The target is the flagellar assembly factor FliW from an unclassified candidate division Zixibacteria, possibly a single domain of it. FliW proteins take part in building the bacterial flagellum.

Target sequence: MRLFTTRFGELDVSEKEIITFKDGILGLENLTRYLILRPPESQPLAWFQSTDKPEIALPVISLQFINLNYELDLDPKSEKDLELKRGGQLEAYFVVYLGKEHGSSQVNLATPIVVNPASRLGKQVLQERKQQPSRFNLLELLE

The binder is a 71-residue minibinder, and the first incumbent is the starting design.

Starting binder sequence: DLAEAVEILFFLLALYAKQGKLTDKQRRRFKKRLNKIARKVAKAKDEETKRKLAREIKKYREDLEEAARSN

Backbone model:
Amino acid sequence: MRLFTTRFGELDVSEKEIITFKDGILGLENLTRYLILRPPESQPLAWFQSTDKPEIALPVISLQFINLNYELDLDPKSEKDLELKRGGQLEAYFVVYLGKEHGSSQVNLATPIVVNPASRLGKQVLQERKQQPSRFNLLELLE
Amino acid sequence: DLAEAVEILFFLLALYAKQGKLTDKQRRRFKKRLNKIARKVAKAKDEETKRKLAREIKKYREDLEEAARSN
Repeated sequence: MRLFTTRFGELDVSEKEIITFKDGILGLENLTRYLILRPPESQPLAWFQSTDKPEIALPVISLQFINLNYELDLDPKSEKDLELKRGGQLEAYFVVYLGKEHGSSQVNLATPIVVNPASRLGKQVLQERKQQPSRFNLLELLE
Repeated sequence: DLAEAVEILFFLLALYAKQGKLTDKQRRRFKKRLNKIARKVAKAKDEETKRKLAREIKKYREDLEEAARSN
């Protein structure tokens, strides 16, 4: 299908690449369908592009690029909502708030976005046990 | 947006340094160079200057990627 996006222009995408967020993403709960885009010039960031609103693209950073001591806690309800199967693998992303000044960008460690690539389902989950901050400096996390 | 591109390069530099892909000397040199680019971007007003800076940003990324692969 052809998809128009404000940031990335027109994209030719497969419906199989669309990830469904049945509960949406915080602040955007009515937008339930996203693509994960990884433009080379955006590395290490990726973008969750809404397929419903061309102007909505959320910058995110993968768990694989941050402190290895971060453990993702996923309760049984969230595993069920994601249709996680035995031996299945999940992807985790954190929403980035790009700052206007150098070093001011922040990341939401409190509510990671979890994606099951096998089911094409995504869910934003609250990390209650470790009381992770909703705004943490991104450069400090990467350094 | 040039400022956004510079901020993303700071993320990439930090990531490669943490992964051990750069020597301390390389990290300091790349950071100093990126700070100079950031200051130029903050002051850029005309389109010719912005196009020159866009090329500097692209060259910076290429050099950083090459340095990371060499270690």

The site on the target brings together the stretch from Pro40 to Trp47, the loop from Leu98 to Ser105, the neighbourhood of Phe65 to Asn67, and the C-terminal segment from Leu138 to Glu143. It mixes greasy side chains with exposed backbone. In the starting model the binder lays its first helix here. Phe11 sits in the middle among target Pro44, Leu45, Leu98, Leu138, Leu139 and Leu142, with Leu15 beside it on Pro44 and Phe65. Glu4 forms a salt bridge with target Arg7, and Arg61, on the third helix, reaches the backbone of Glu41 and Gln43. Everything here is computed: the structures are predictions, and each verdict on binding comes from scoring the interface in them, not from an experiment.

The first candidate changes binder Glu7 to Asp, on the first helix facing the target's 101–105 loop. It comes out behind in the prediction, and the incumbent stays. Glu7 hydrogen-bonds to Ser105 and to the backbone of Gly103; Asp7 keeps both and adds His102. Meanwhile the binder's Phe11 loses its contacts with target Leu98 and Leu139. The shorter acid probably fits the loop less comfortably, though its own contacts don't show a loss.

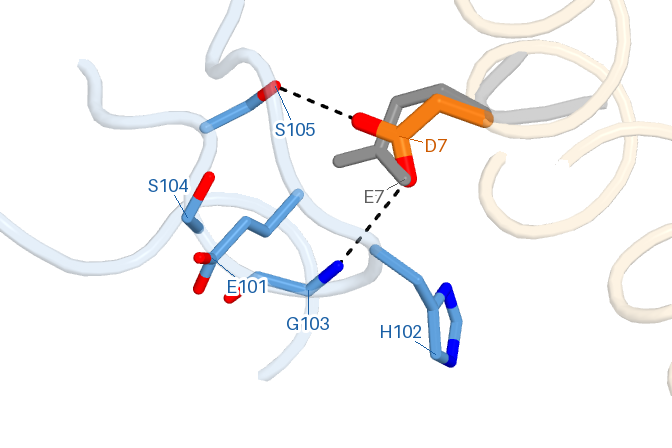
Glu7 to Asp, with the old side chain in gray, the new one in orange and target residues Glu101, His102, Gly103, Ser104 and Ser105 in blue. Only one of the repeated predictions is pictured each time, with dashes for its possible hydrogen bonds; some don't hold up in repeat predictions, and the text doesn't count them.

Next, Ala14 on the first helix becomes Gly. The modelled interface deteriorates, so Ala14 is kept. Ala14 rests against target Leu142 and Glu143, while Gly14 has only a marginal contact with Leu142. Around it, binder Phe11 gives up Leu45, Leu98 and Ser105 and picks up the target's Ile61, and binder Leu15 gains Leu142. Losing even a small methyl group likely leaves this spot underfilled.

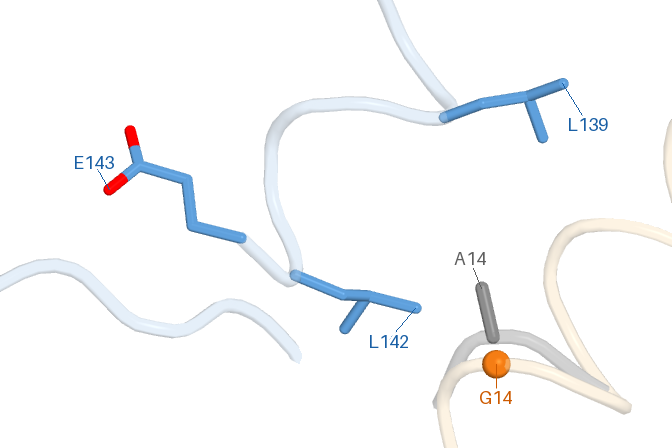
Ala14 to Gly, shown with target residues Leu139, Leu142 and Glu143.

The next change is Arg61 to Ser, on the binder's third helix. This candidate scores far below the incumbent, which is retained. Arg61 hydrogen-bonds to the backbone of target Glu41 and Gln43 and lies against Glu41. With Ser61 the prediction doesn't settle on a trustworthy placement, so there are no new contacts to interpret. A plausible reason is that serine is too short and carries no charge to offer the acidic Glu41.

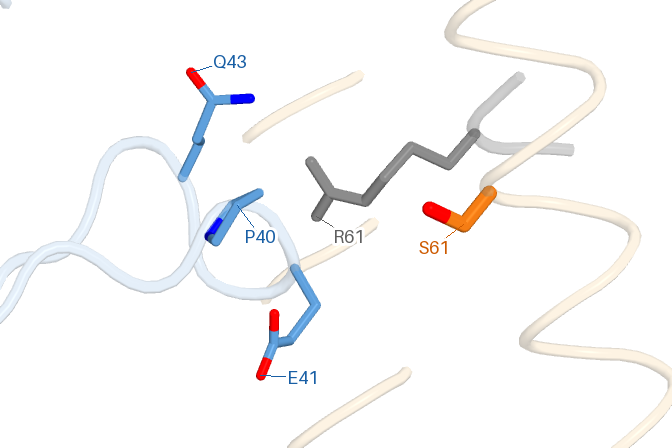
Arg61 to Ser, shown with target residues Pro40, Glu41 and Gln43.

Lys18, towards the end of the binder's interface stretch on helix one, changes to Arg. The candidate comes out ahead in the prediction and becomes the new incumbent. Lys18 hydrogen-bonds to the backbone of target Leu141 and lies along Leu142 and Glu143. Arg18 keeps those contacts, extends its hydrogen bonding to the backbone of Phe65 and Leu142, and also touches Asn67. Both side chains are positively charged, so the gain probably comes from arginine's larger, hydrogen-bond-rich end group.

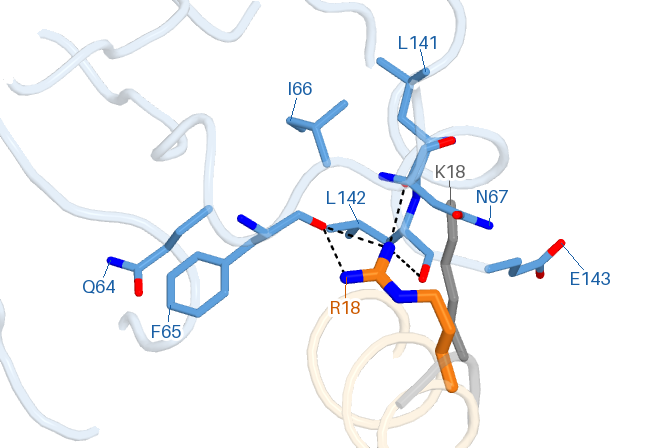
Lys18 to Arg, shown with target residues Gln64, Phe65, Ile66, Asn67, Leu141, Leu142 and Glu143.

With Arg18 in place, Ile8 on the first helix becomes Arg. The modelled interface deteriorates sharply, and Ile8 remains. Ile8 nestles against target Ser42 and Leu45. Arg8 still touches both and even gains a hydrogen bond to the backbone of Glu41, but neighbours suffer: binder Glu4 and Phe11 each lose Leu98, and binder Glu7 loses Ser105. A charged group beside Leu45 is likely a poor trade for a greasy one.

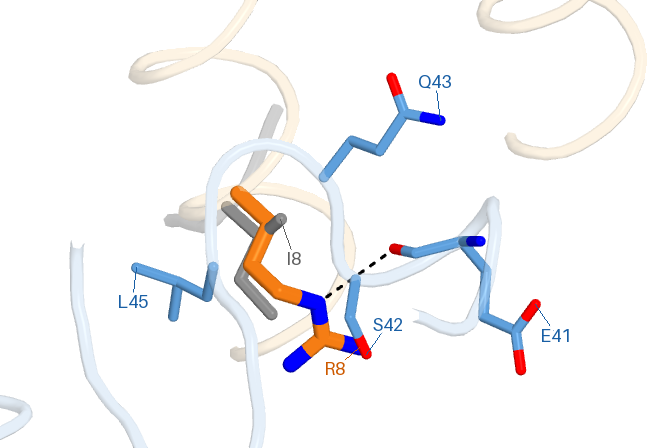
Ile8 to Arg, shown with target residues Glu41, Ser42, Gln43 and Leu45.

A gentler change follows at the same place, Ile8 to Val. It scores about level with the incumbent, which therefore stands. Val8 keeps the contacts with target Ser42 and Leu45, while binder Glu7 loses its hydrogen bond to His102. Valine is only slightly smaller and just as nonpolar, which probably explains why so little moves.

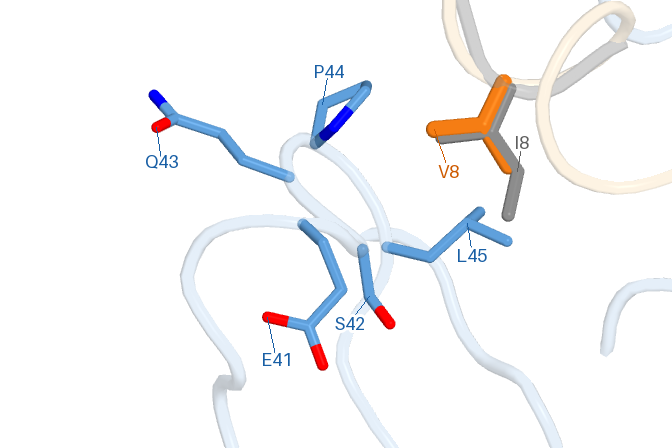
Ile8 to Val, shown with target residues Glu41, Ser42, Gln43, Pro44 and Leu45.

Now the newly installed Arg18 is cut back to Ala. The candidate falls far behind in the prediction, and Arg18 is retained. Arg18 holds the backbone of target Phe65, Leu141 and Leu142 and covers Asn67, Leu142 and Glu143; Ala18 manages only a faint touch on Leu141. The binder's Phe11 finds Val96 and Val107 but loses Leu142, Phe10 gains Leu139, Leu12 loses Gln43, and Glu7 loses His102. Alanine presumably has neither the reach nor the polarity to replace arginine.

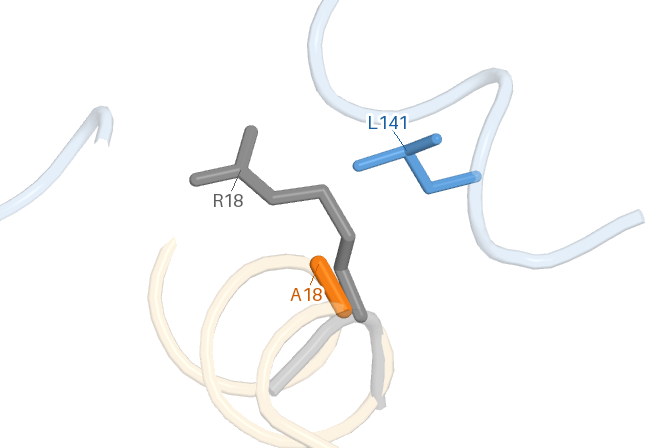
Arg18 to Ala, with the old binder laid onto the new pose and target residue Leu141 drawn.

Phe10, at the rim of the first helix near the target's His102, changes to Tyr. The prediction puts this candidate level with the incumbent, so Phe10 carries on. Both residues lie against His102, and no other contact changes. Tyrosine keeps the aromatic ring and adds a hydroxyl, which appears to find no target partner here.

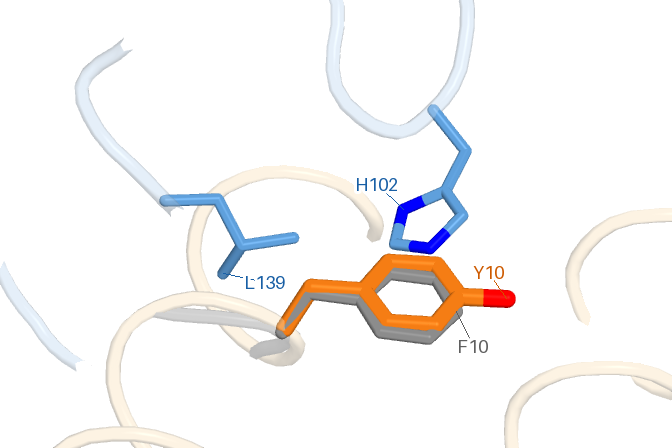
Phe10 to Tyr, shown with target residues His102 and Leu139.

Arg18 is changed again, this time to Asn. The candidate scores far below the incumbent, and Arg18 stays. The arginine's hydrogen bonds to the backbone of target Phe65, Leu141 and Leu142 have no readable replacement, because the model gives no dependable pose for Asn18. Asparagine is polar but short and uncharged, so polarity alone is probably insufficient here.

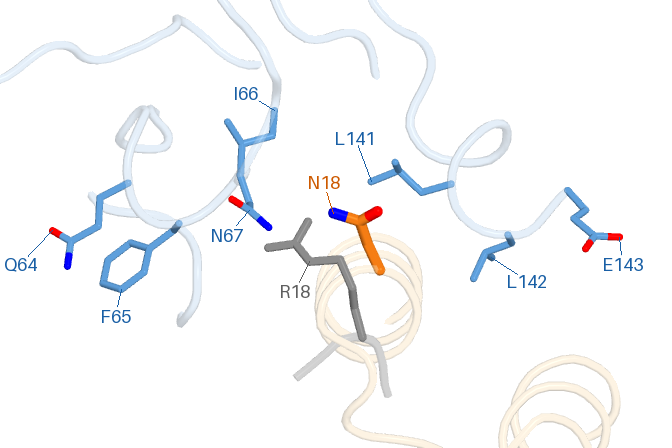
Arg18 to Asn, shown with target residues Gln64, Phe65, Ile66, Asn67, Leu141, Leu142 and Glu143.

Arg61 to Ser returns, now alongside Arg18. Again the modelled interface deteriorates, this time plainly rather than drastically, and Arg61 is kept. In this incumbent Arg61 hydrogen-bonds to the backbone of target Pro40 and Glu41 and rests on Glu41. Ser61 makes no lasting contact with the target. The binder's Glu65 picks up a hydrogen bond to Gln43, and its Glu7 swaps a hydrogen bond to His102 for contact with Ser105. The small, neutral side chain likely falls short once more.

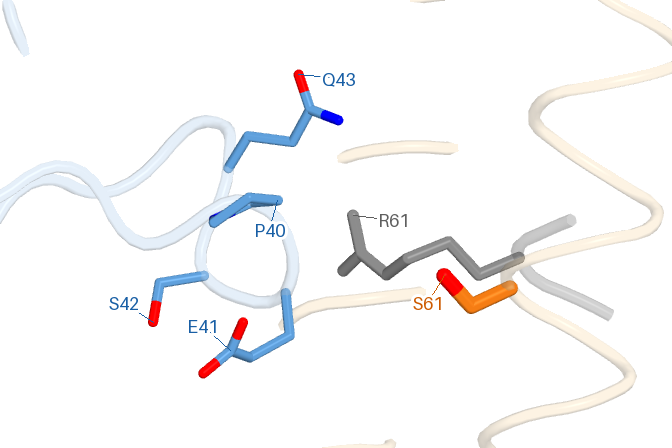
Arg61 to Ser in the Arg18 background, shown with target residues Pro40, Glu41, Ser42 and Gln43.

Attention moves to Leu12 on the first helix, which becomes Trp. This candidate comes out far behind in the prediction, and Leu12 remains. Leu12 sits on target Gln43 and Pro44. For Trp12 the model offers no reliable placement, so what the ring would touch is unknown. Its bulk may simply be too much for this spot.

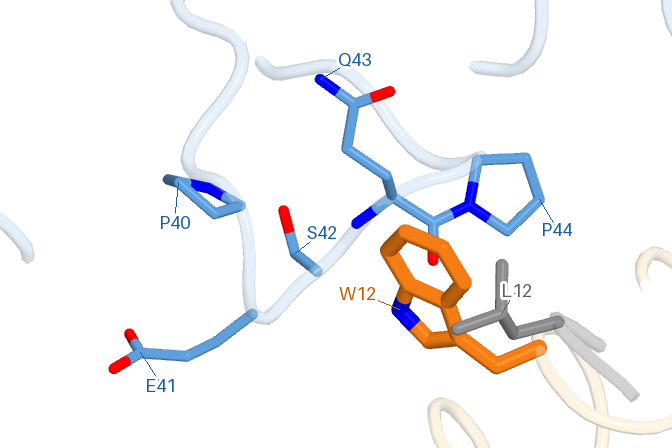
Leu12 to Trp, shown with target residues Pro40, Glu41, Ser42, Gln43 and Pro44.

Glu7, facing the 101–105 loop, changes to Ser. The modelled interface collapses to far below the incumbent's level, and Glu7 stays. In the incumbent, Glu7 hydrogen-bonds to target His102 and Ser105 and to the backbone of Gly103. Ser7 comes without a pose firm enough to read. Serine can still hydrogen-bond, but it is shorter and has lost the negative charge, which likely matters here.

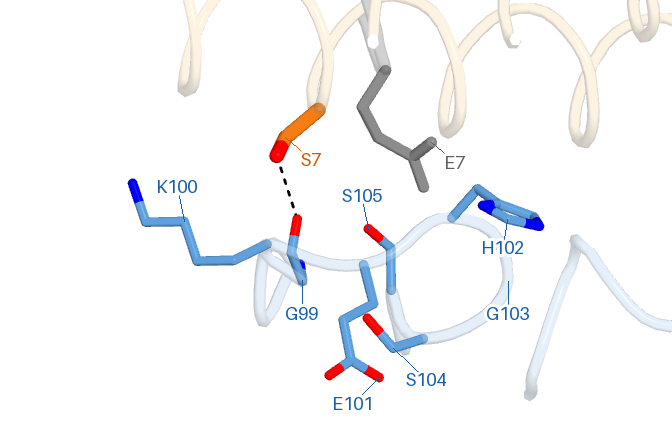
Glu7 to Ser, shown with target residues Gly99, Lys100, Glu101, His102, Gly103, Ser104 and Ser105.

The same position then goes from Glu7 to Leu. This candidate, too, scores far below the incumbent and is set aside. Leucine is close to glutamate in size but nonpolar, so it cannot make the hydrogen bonds that Glu7 has with His102, Ser105 and the Gly103 backbone. That is the likely problem, although the model again fails to commit to a placement.

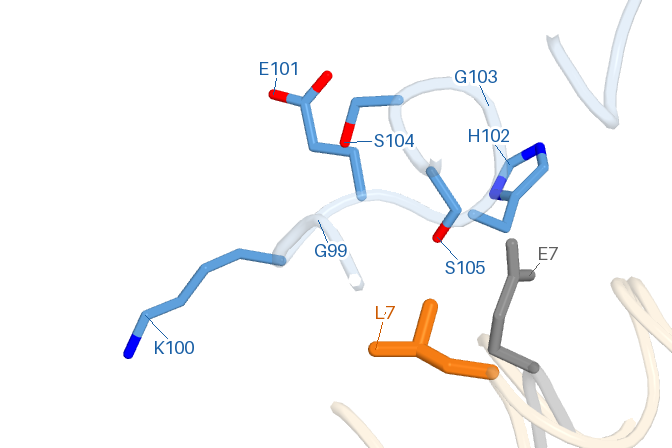
Glu7 to Leu, shown with target residues Gly99, Lys100, Glu101, His102, Gly103, Ser104 and Ser105.

Leu12 is revisited, now changed to Arg. The candidate comes out far ahead in the prediction and is the new incumbent, carrying Arg12 and Arg18 together. Leu12 merely rests on target Gln43 and Pro44. Arg12 leaves Pro44, stays on Gln43 and hydrogen-bonds to the backbone of Pro40, Glu41 and Gln43. There is a cost: binder Arg61 gives up its hydrogen bonds to the backbone of Pro40 and Glu41, and Glu7 loses His102. A long, positively charged side chain probably suits this polar stretch beside Glu41 better than a greasy one.

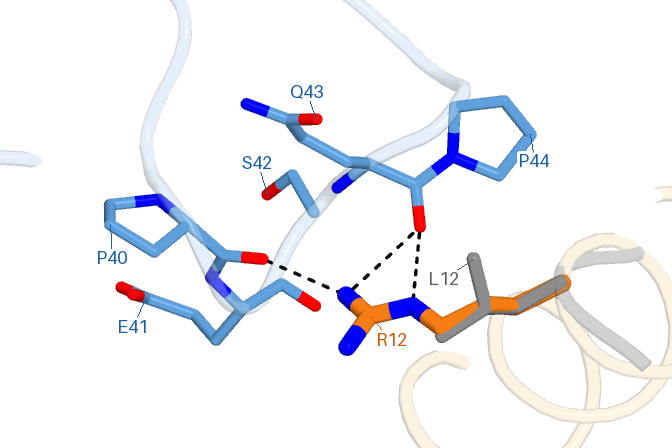
Leu12 to Arg, shown with target residues Pro40, Glu41, Ser42, Gln43 and Pro44.

Arg12 is next shortened to Asn. The modelled interface deteriorates, and Arg12 holds its place. Asn12 touches target Gln43 and Pro44 but makes none of arginine's hydrogen bonds to the backbone of Pro40, Glu41 and Gln43. Binder Glu7 regains His102, which doesn't compensate. Asparagine is probably too short to reach what arginine reaches.

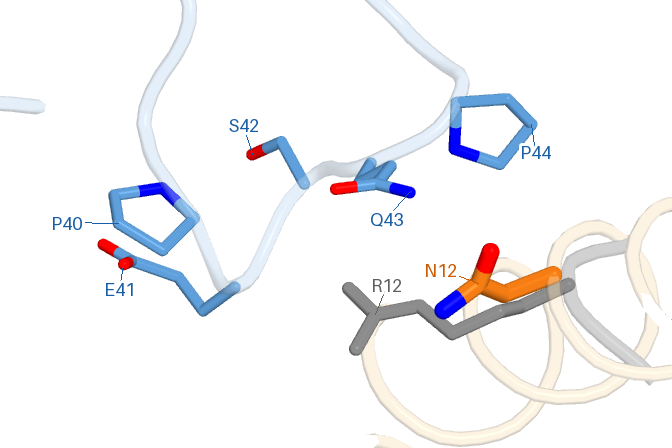
Arg12 to Asn, shown with target residues Pro40, Glu41, Ser42, Gln43 and Pro44.

Ile8 is tried as Leu. The candidate scores below the incumbent, so Ile8 persists. Both side chains lie against target Ser42 and Leu45, and no contact is listed as gained or lost. The contacts therefore don't explain the drop; the two residues differ only in where they branch, and a subtler difference in fit is possible.

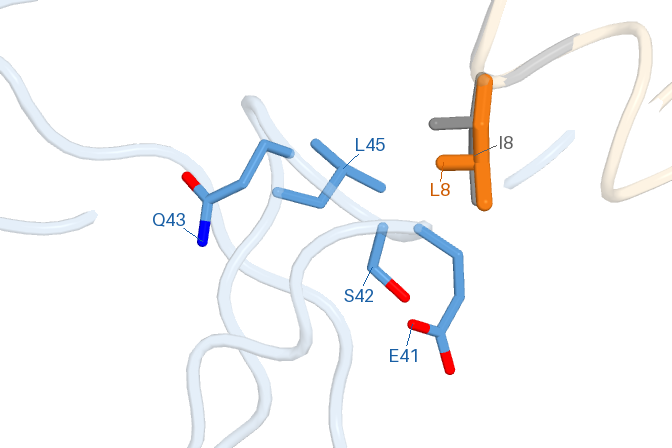
Ile8 to Leu, shown with target residues Glu41, Ser42, Gln43 and Leu45.

Arg12 now changes to Gln. It comes out behind in the prediction, leaving Arg12 in the incumbent. Gln12 still lies on target Gln43 and hydrogen-bonds to its backbone, but the hydrogen bonds to the backbone of Pro40 and Glu41 are gone. Glutamine is polar yet shorter and neutral, so it likely does only part of arginine's job.

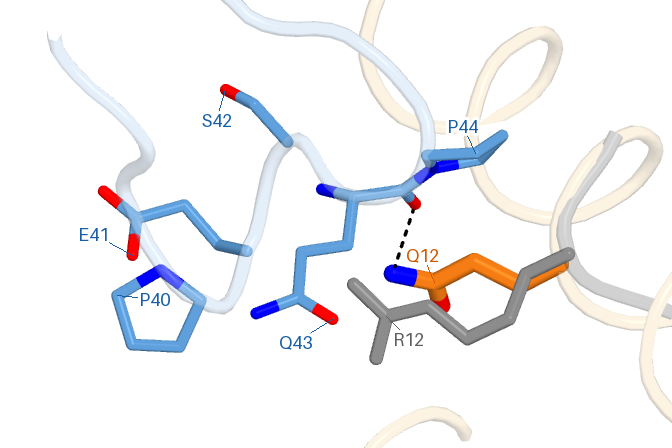
Arg12 to Gln, shown with target residues Pro40, Glu41, Ser42, Gln43 and Pro44.

Arg18 to Met follows. The modelled interface deteriorates severely, and Arg18 is kept. Arg18 hydrogen-bonds to the backbone of target Phe65 and Leu142 and covers Asn67, Leu142 and Glu143; Met18 lies on Ile66 and Leu141 instead. Binder Phe11 trades Leu98 and Leu142 for Val96 and Val107, Glu7 gains contact with His102, and Arg61 comes away from Glu41. Methionine is long and flexible but cannot replace the charge or the hydrogen bonds, which is probably why it fails here.

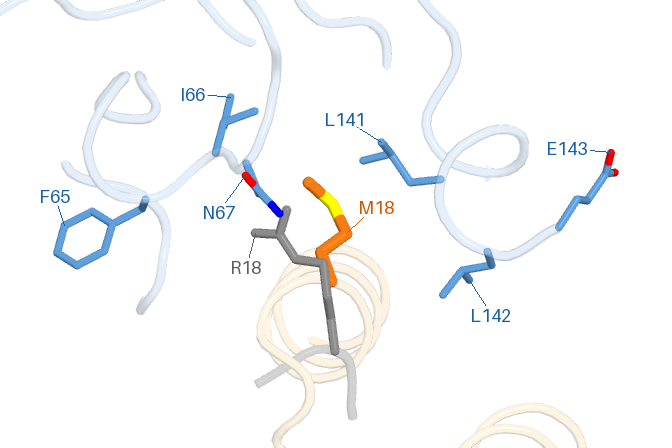
Arg18 to Met, shown with target residues Phe65, Ile66, Asn67, Leu141, Leu142 and Glu143.

The overall best is thus the starting design with Leu12 to Arg and Lys18 to Arg, and it is predicted to be far better than the start, with a confidently modelled interface.

Final binder sequence: DLAEAVEILFFRLALYARQGKLTDKQRRRFKKRLNKIARKVAKAKDEETKRKLAREIKKYREDLEEAARSN

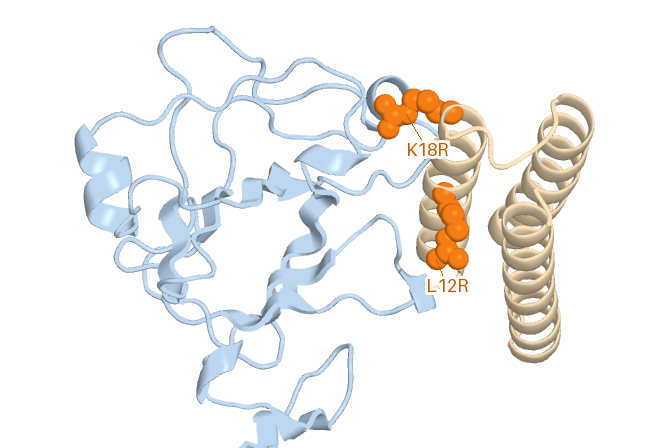
The whole final complex, with the target in pale blue, the binder in pale orange and the side chains that differ from the start as orange spheres.

What the predictions favor for this target is a greasy centre flanked by long, charged side chains that reach exposed backbone. Phe11 and Leu15 form much of that centre, against Pro44, Leu45, Phe65 and the C-terminal leucines, and Glu4 pairs with Arg7; none of these was varied, so their importance is read from contacts alone. Position 8 wants a nonpolar side chain branched like isoleucine or valine: leucine is predicted to be worse and arginine much worse. Position 10 accepts either phenylalanine or tyrosine against His102.

Position 12 favors arginine, which reaches the backbone from Pro40 to Gln43; leucine, tryptophan, asparagine and glutamine all trail it in the predictions. Position 18 also favors arginine, at Phe65 and the C-terminal segment. Lysine is a weaker substitute there, and alanine, asparagine and methionine fare far worse. Position 7 wants glutamate facing the 102–105 loop, since a shorter acid, a small polar residue and a greasy one all lose ground. Position 14 prefers alanine to glycine; nothing larger was tried. Arginine at 61 beats serine in both backgrounds tested, but its role once Arg12 is present remains untested. The things to avoid, then, are trimming the long charged residues at the edges, swapping them for neutral ones, and placing charge against Leu45.